Researcher: The target is a DUF3253 domain-containing protein from Camelimonas.

Target sequence: MQRRRGVGVHLGLEEAARALLRAAGEGELVDPAVIARAVGGEKPEGWGPLMQPLRLALVKLAHDGSVIIYRKGTPADPDTFRGLYKVGRGPNFDVWEI

Starting nanobody, numbered sequentially: EVQLVESGGGQVETGGSLRLSCQASGSTSSIEYIAWFRQRPGKEREFVATIFWNVPVTTYGSSVKGRFTISRDNAKSTVYLQMNSLKPEDTAVYYCYAKLKRGRSWGQGTQVTVSS

The two are predicted to dock like this:
């Protein structure tokens, strides 16, 4: 199976986010750095640069209802939140499962 | 256990407005959030909006942001979807969805038809 270039970084981050949210289970929150490390490796030089594109991907997923952004355990507006955050399953997460 | 009943659907011309209601009954203290979905003919179900029951947070799908407003009246256990500037592509069955502390519930849907 051949990976796509030029498009795959964003798709890889979304796929990792969904896989990690599925593995964590319903009701659980996932640290975005864990998602970034799943794609970019354990060293900060690999995962650190992924944090901003991951944030953009997670905001896109929030707008399709797939995830919910949380700050300090409380849902946050994906268009205005600032600071540290986690992500949980959204109302549309189940649409990706068969 | 929570039951959801949608109402307010109907036929409206392009540019018009409708207000949908979703009334919840049963163990409504278990509701974490309410969402609206819609399903256009021949299409997959599409996320429209979410409102949390106990915090002032809402989220909108990109195709409806700026035109639709979700709100709630917790005393009546009712969530509303105000739909303005309606377009033919908004034609769909609209479903109310509740995420509960344990489990989830769906309404049976209400038809919205937007004519040219």

Modeller: Every structure and effect here comes from a prediction model, and no binding has been measured.

Researcher: What does Y33W+V57L do to the nanobody?

Modeller: Predicted binding is much weaker. In CDR1, W33 keeps the tyrosine's contacts with target I68 and P91, while in CDR2, L57 trades target P75 and A76 for P78. The binder shifts, and its A35, F37 and F47 each lose a contact. Added bulk may be responsible, at either position.

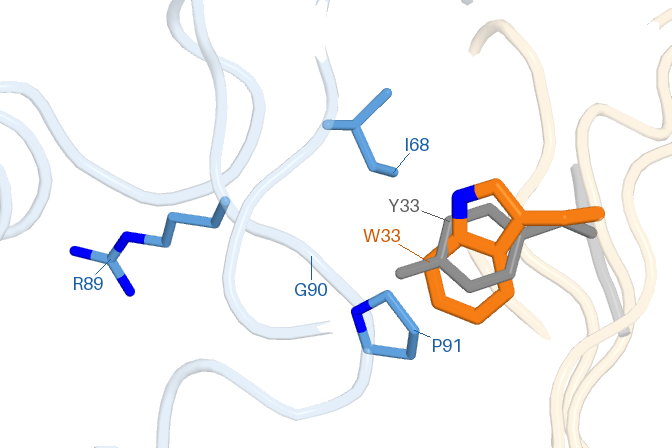
Y33W beside target I68 and P91, with the old side chain gray, the new one orange and target residues blue. Dashes in these pictures mark polar contacts in a single prediction; some don't hold up in repeat predictions, and the text doesn't count them.

Researcher: And V55P, in CDR2?

Modeller: Computed binding goes down. Valine rests against target P75, whereas proline touches T74 instead. Losing that nonpolar contact, or constraining the loop's backbone, could explain it.

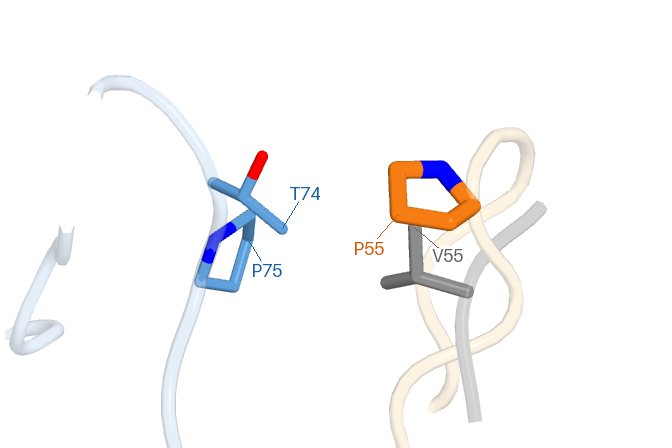
V55P with target T74 and P75.

Researcher: How about V55W+V57G?

Modeller: The pair is expected to hurt. W55 leaves target P75 for A76, D77 and P78, and glycine gives up V57's contacts. The binder moves, gaining a hydrogen bond from its E32 to target Y70 but loosening around A35, F37 and F47. The new contacts apparently do not compensate.

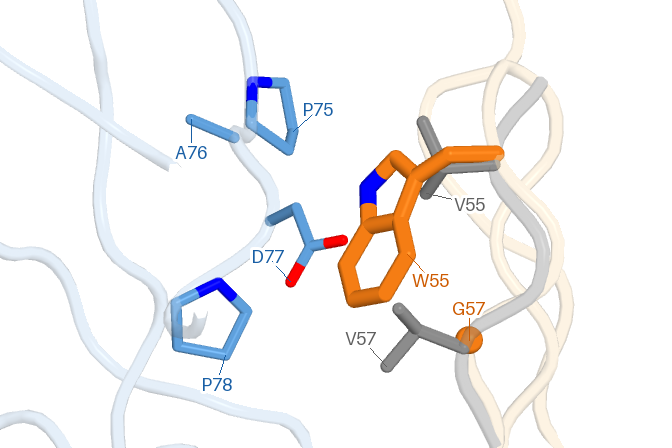
V55W+V57G near target P75 to P78, with the old binder laid onto the new pose.

Researcher: What happens with T59R, also in CDR2?

Modeller: It is predicted to bind far more weakly. Threonine sits against target P78, and with arginine the binder has no reliable placement. A long, charged side chain may not suit this spot, despite the target's nearby aspartates.

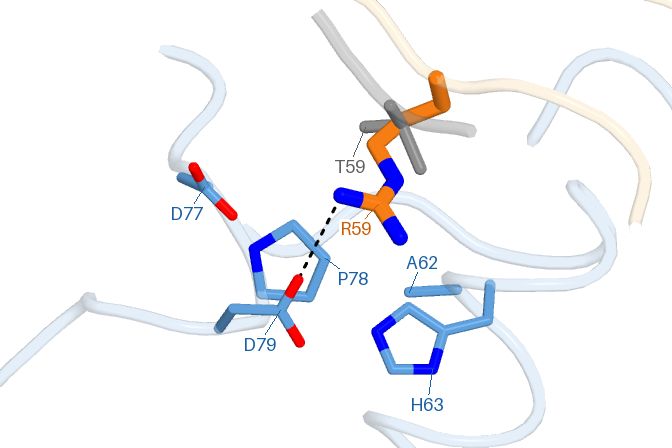
T59R with target H63, D77, P78 and D79.

Researcher: What about N54E+K99R?

Modeller: Predicted binding is weaker. CDR2 position 54 has no lasting target contact either way. In CDR3, K99 lies against target E26 and forms a salt bridge with it; arginine bridges to both E26 and D94 but loses the packing. Binder F47 and Y60 also let go of target H63, and V57 of P75, which may outweigh the extra charge pair.

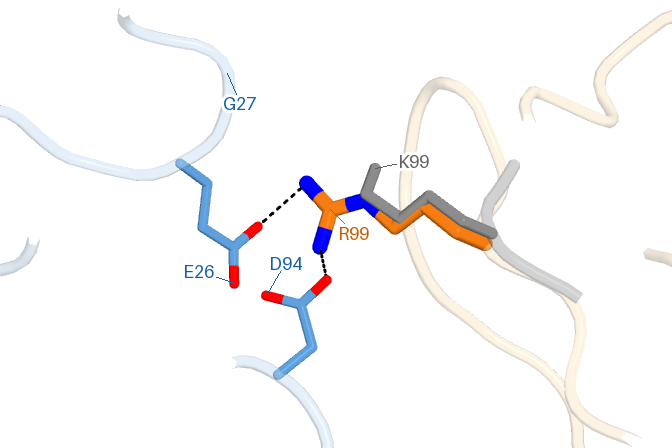
K99R with target E26 and D94.

Researcher: And Y33W+R104K?

Modeller: Computed binding drops sharply, and no dependable arrangement emerges. Y33 had covered target I68 and P91, while R104, in CDR3, paired with target E26 and D94. Lysine keeps the charge but lacks arginine's broad hydrogen-bonding head. Either substitution could be the cause.

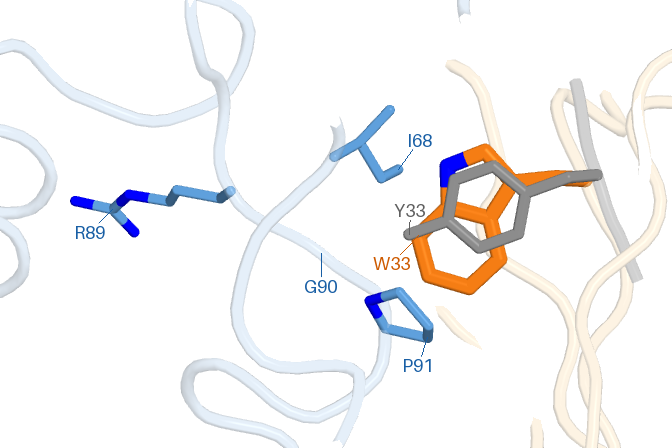
Y33W with target I68, G90 and P91.

Researcher: How does V55I+R104L fare?

Modeller: It is expected to hurt badly. I55 still touches target P75, but L104 forms no stable contact, so both of the arginine's salt bridges disappear. That makes position 104 the likelier cause, though the two are not separated here.

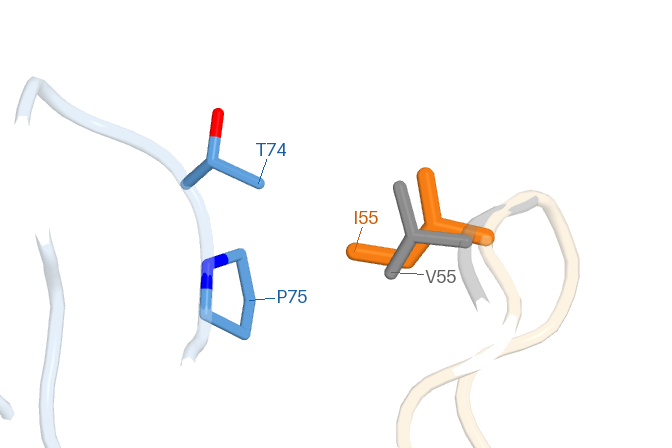
V55I with target T74 and P75.

Researcher: What does R104N do alone?

Modeller: Predicted binding is far weaker. The binder no longer settles in a clear position. Asparagine is short and neutral, so it presumably cannot replace arginine's pairing with target E26 and D94.

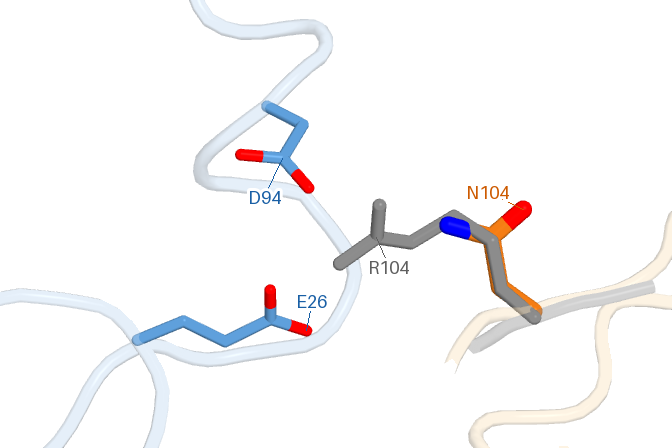
R104N with target E26 and D94.

Researcher: And K99N?

Modeller: This variant is predicted to bind much more weakly. Asparagine loses both the packing and the salt bridge with target E26. Binder T59 now touches target H63, but the backbone hydrogen bond between Y60 and that histidine is gone. Reaching E26 seems to take a long side chain, probably helped by positive charge.

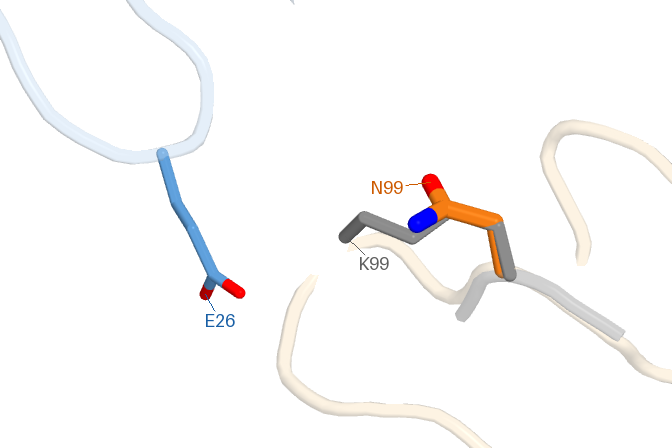
K99N with target E26.

Researcher: What comes of V55A+T59S?

Modeller: Computed binding falls steeply, and the binder's placement becomes uncertain. Both substitutions trim side chains that lay against target prolines, V55 on P75 and T59 on P78. Lost nonpolar surface is a plausible reason, at either site or both.

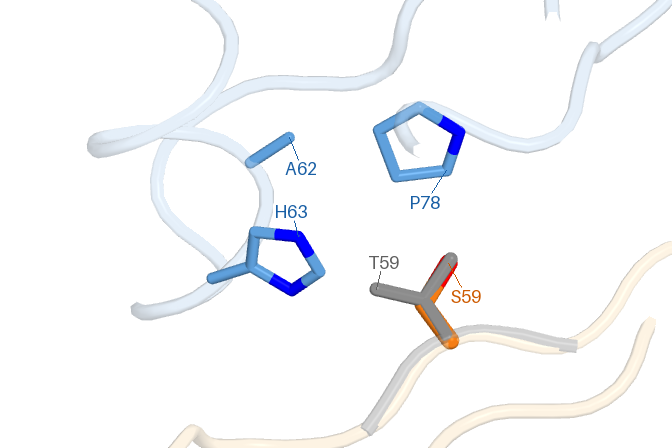
T59S near target A62, H63 and P78, with the variant laid onto the earlier design's pose.

Researcher: What about Y33K?

Modeller: It is expected to hurt a great deal. No trustworthy binding arrangement remains. Tyrosine offers a flat ring to target I68 and P91, and a flexible, charged lysine is probably a poor partner for those nonpolar residues.

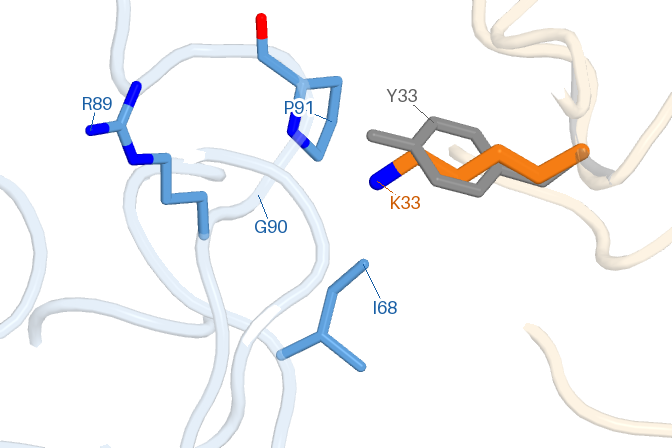
Y33K near target I68 and P91, with the variant laid onto the earlier design's pose.

Researcher: And F52I+K99V?

Modeller: Predicted binding is weaker. In CDR2, F52 spans target I68 and P75, but isoleucine reaches only P75. V99 loses hold of target E26. The binder repositions, bringing its E32 against target Y70 and P75 while A35, F37 and F47 shed contacts. Either loss could contribute.

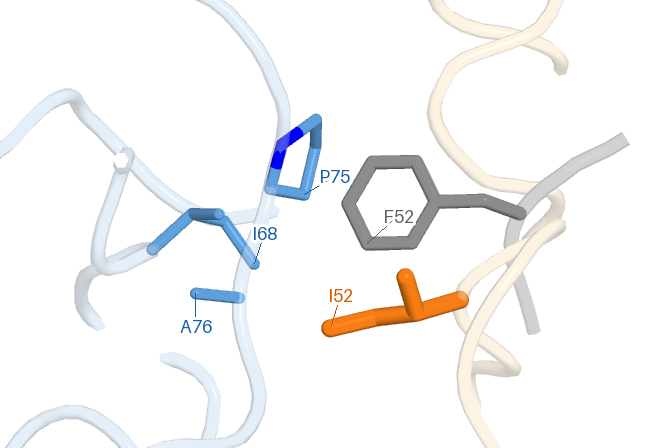
F52I with target I68, P75 and A76.

Researcher: How does Y33F+T50I do?

Modeller: It is predicted to bind more tightly, and becomes the working design. F33 retains the contacts with target I68 and P91. In CDR2, T50 only grazed P91, whereas the larger, nonpolar isoleucine sits against it. That may outweigh the packing lost between binder V57 and target P75, and between binder K99 and target E26.

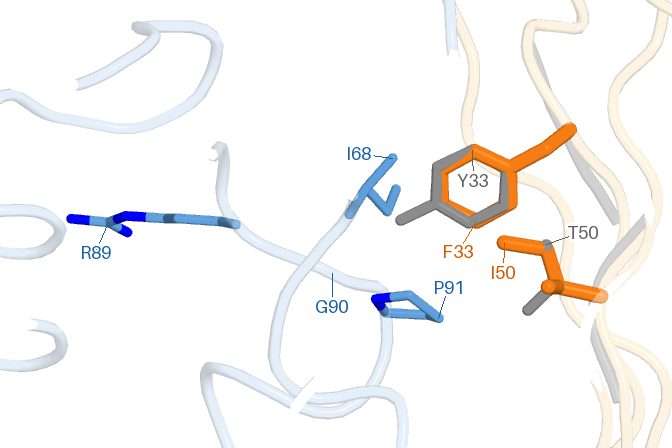
Y33F+T50I with target I68, G90 and P91.

Researcher: What if F33Y restores the tyrosine?

Modeller: Computed binding goes up, and this is now the working design. Both rings touch target I68 and P91, and binder F47 adds a contact with target N92; the contacts do not reveal what the hydroxyl contributes. Only T50I now differs from the start, so that substitution is expected to help on its own.

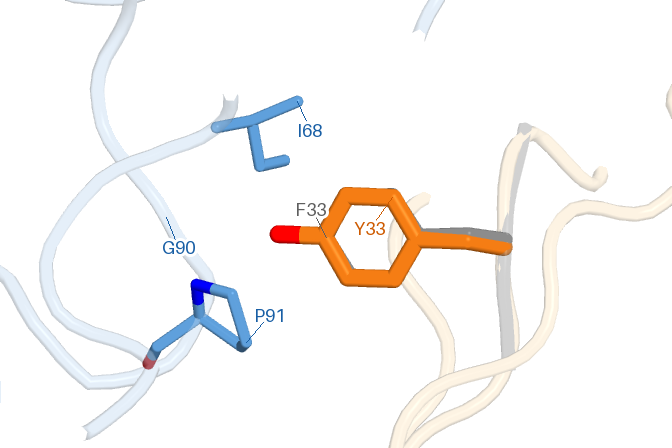
F33Y with target I68, G90 and P91.

Researcher: And V55F+Y97F?

Modeller: Predicted binding is essentially unchanged, so the working design stays. F55 touches target T74 and P75, as valine does in this design. In CDR3, F97 meets target P91 just as tyrosine did. Binder V57 regains target P75, without evident benefit.

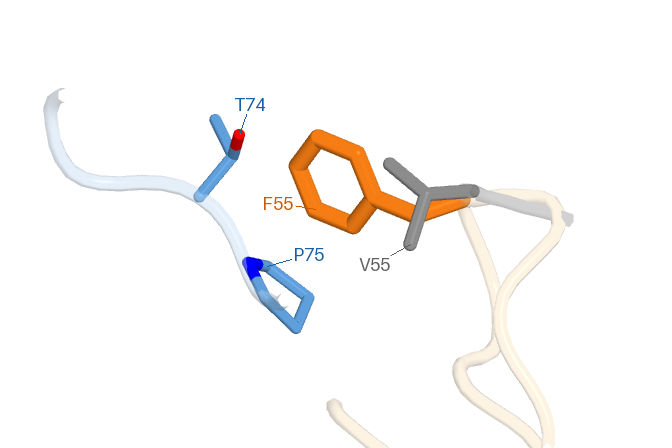
V55F with target T74 and P75.

Researcher: What about Y33F+T59Q?

Modeller: The variant is predicted to bind much more weakly. F33 keeps target P91 but loses I68. T59 here touches target H63 and P78, while glutamine keeps only P78, and binder Y60 loses its backbone hydrogen bond to H63. Y33F alone already lowers computed binding in this design, so glutamine's share is uncertain.

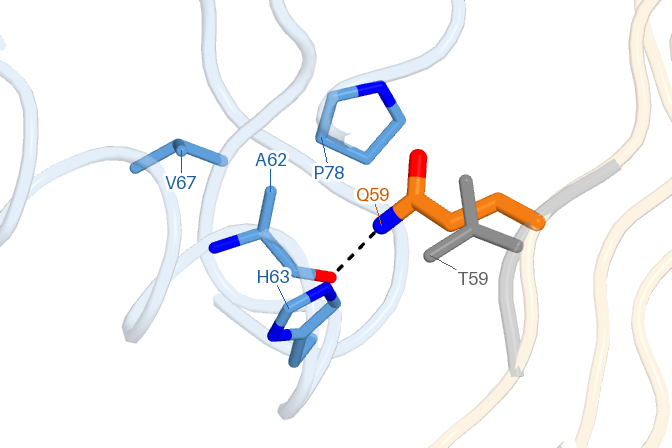
T59Q with target A62, H63, V67 and P78.

Researcher: And F52H+Y97Q?

Modeller: Predicted binding is stronger, and both substitutions are kept. H52 preserves a ring against target I68 and P75. Q97 still lies against target P91 and adds a hydrogen bond to its backbone, although binder V55 loses target T74. The new bond is a plausible source of the gain, but neither substitution appears alone.

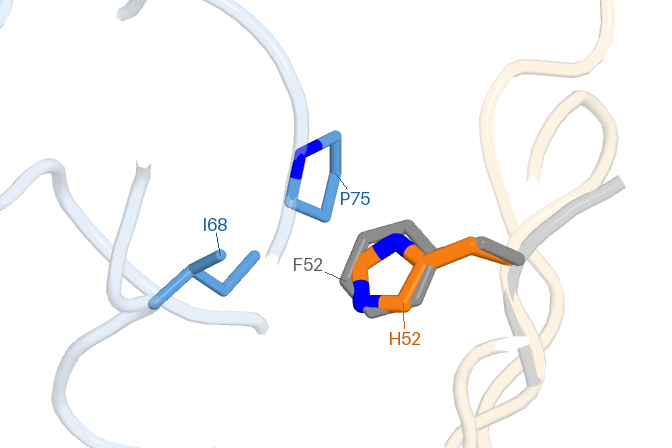
F52H with target I68 and P75.

Researcher: Which design is best overall?

Modeller: The one carrying T50I+F52H+Y97Q. It is predicted to bind much more tightly than the start, with a confidently modelled interface.

Final sequence: EVQLVESGGGQVETGGSLRLSCQASGSTSSIEYIAWFRQRPGKEREFVAIIHWNVPVTTYGSSVKGRFTISRDNAKSTVYLQMNSLKPEDTAVYYCQAKLKRGRSWGQGTQVTVSS

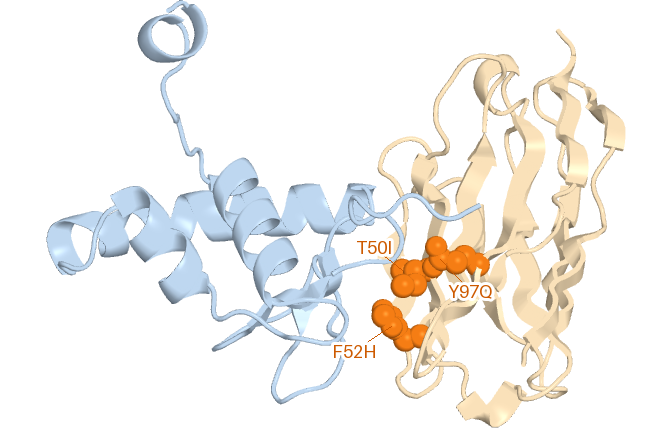
The final complex, with the target pale blue, the binder pale orange and the side chains at T50I, F52H and Y97Q as orange spheres.

Researcher: What does this target want from a binder?

Modeller: The predictions favor close packing around target P91, supplied by binder Y33, A35, I50, Q97 and the framework residues F37 and F47. Tyrosine does best among the residues tried at 33, isoleucine beats threonine at 50, and glutamine at 97 offers a hydrogen bond to the proline's backbone.

Along target I68 and P75 to P78, they favor a ring at binder position 52, nonpolar side chains at 55 and 57, and threonine at 59. The framework adds Y60's backbone hydrogen bond to target H63 and K65's salt bridge to target D79. Facing target E26, they favor binder K99 for packing and R104 for a salt bridge.

The changes to avoid, by these predictions, are lysine at 33, proline at 55, arginine at 59, and asparagine at 99 or 104. Tryptophan at 33, replacements at 57 and the other substitutions at 59, 99 and 104 also look unfavorable, though they appear only in pairs.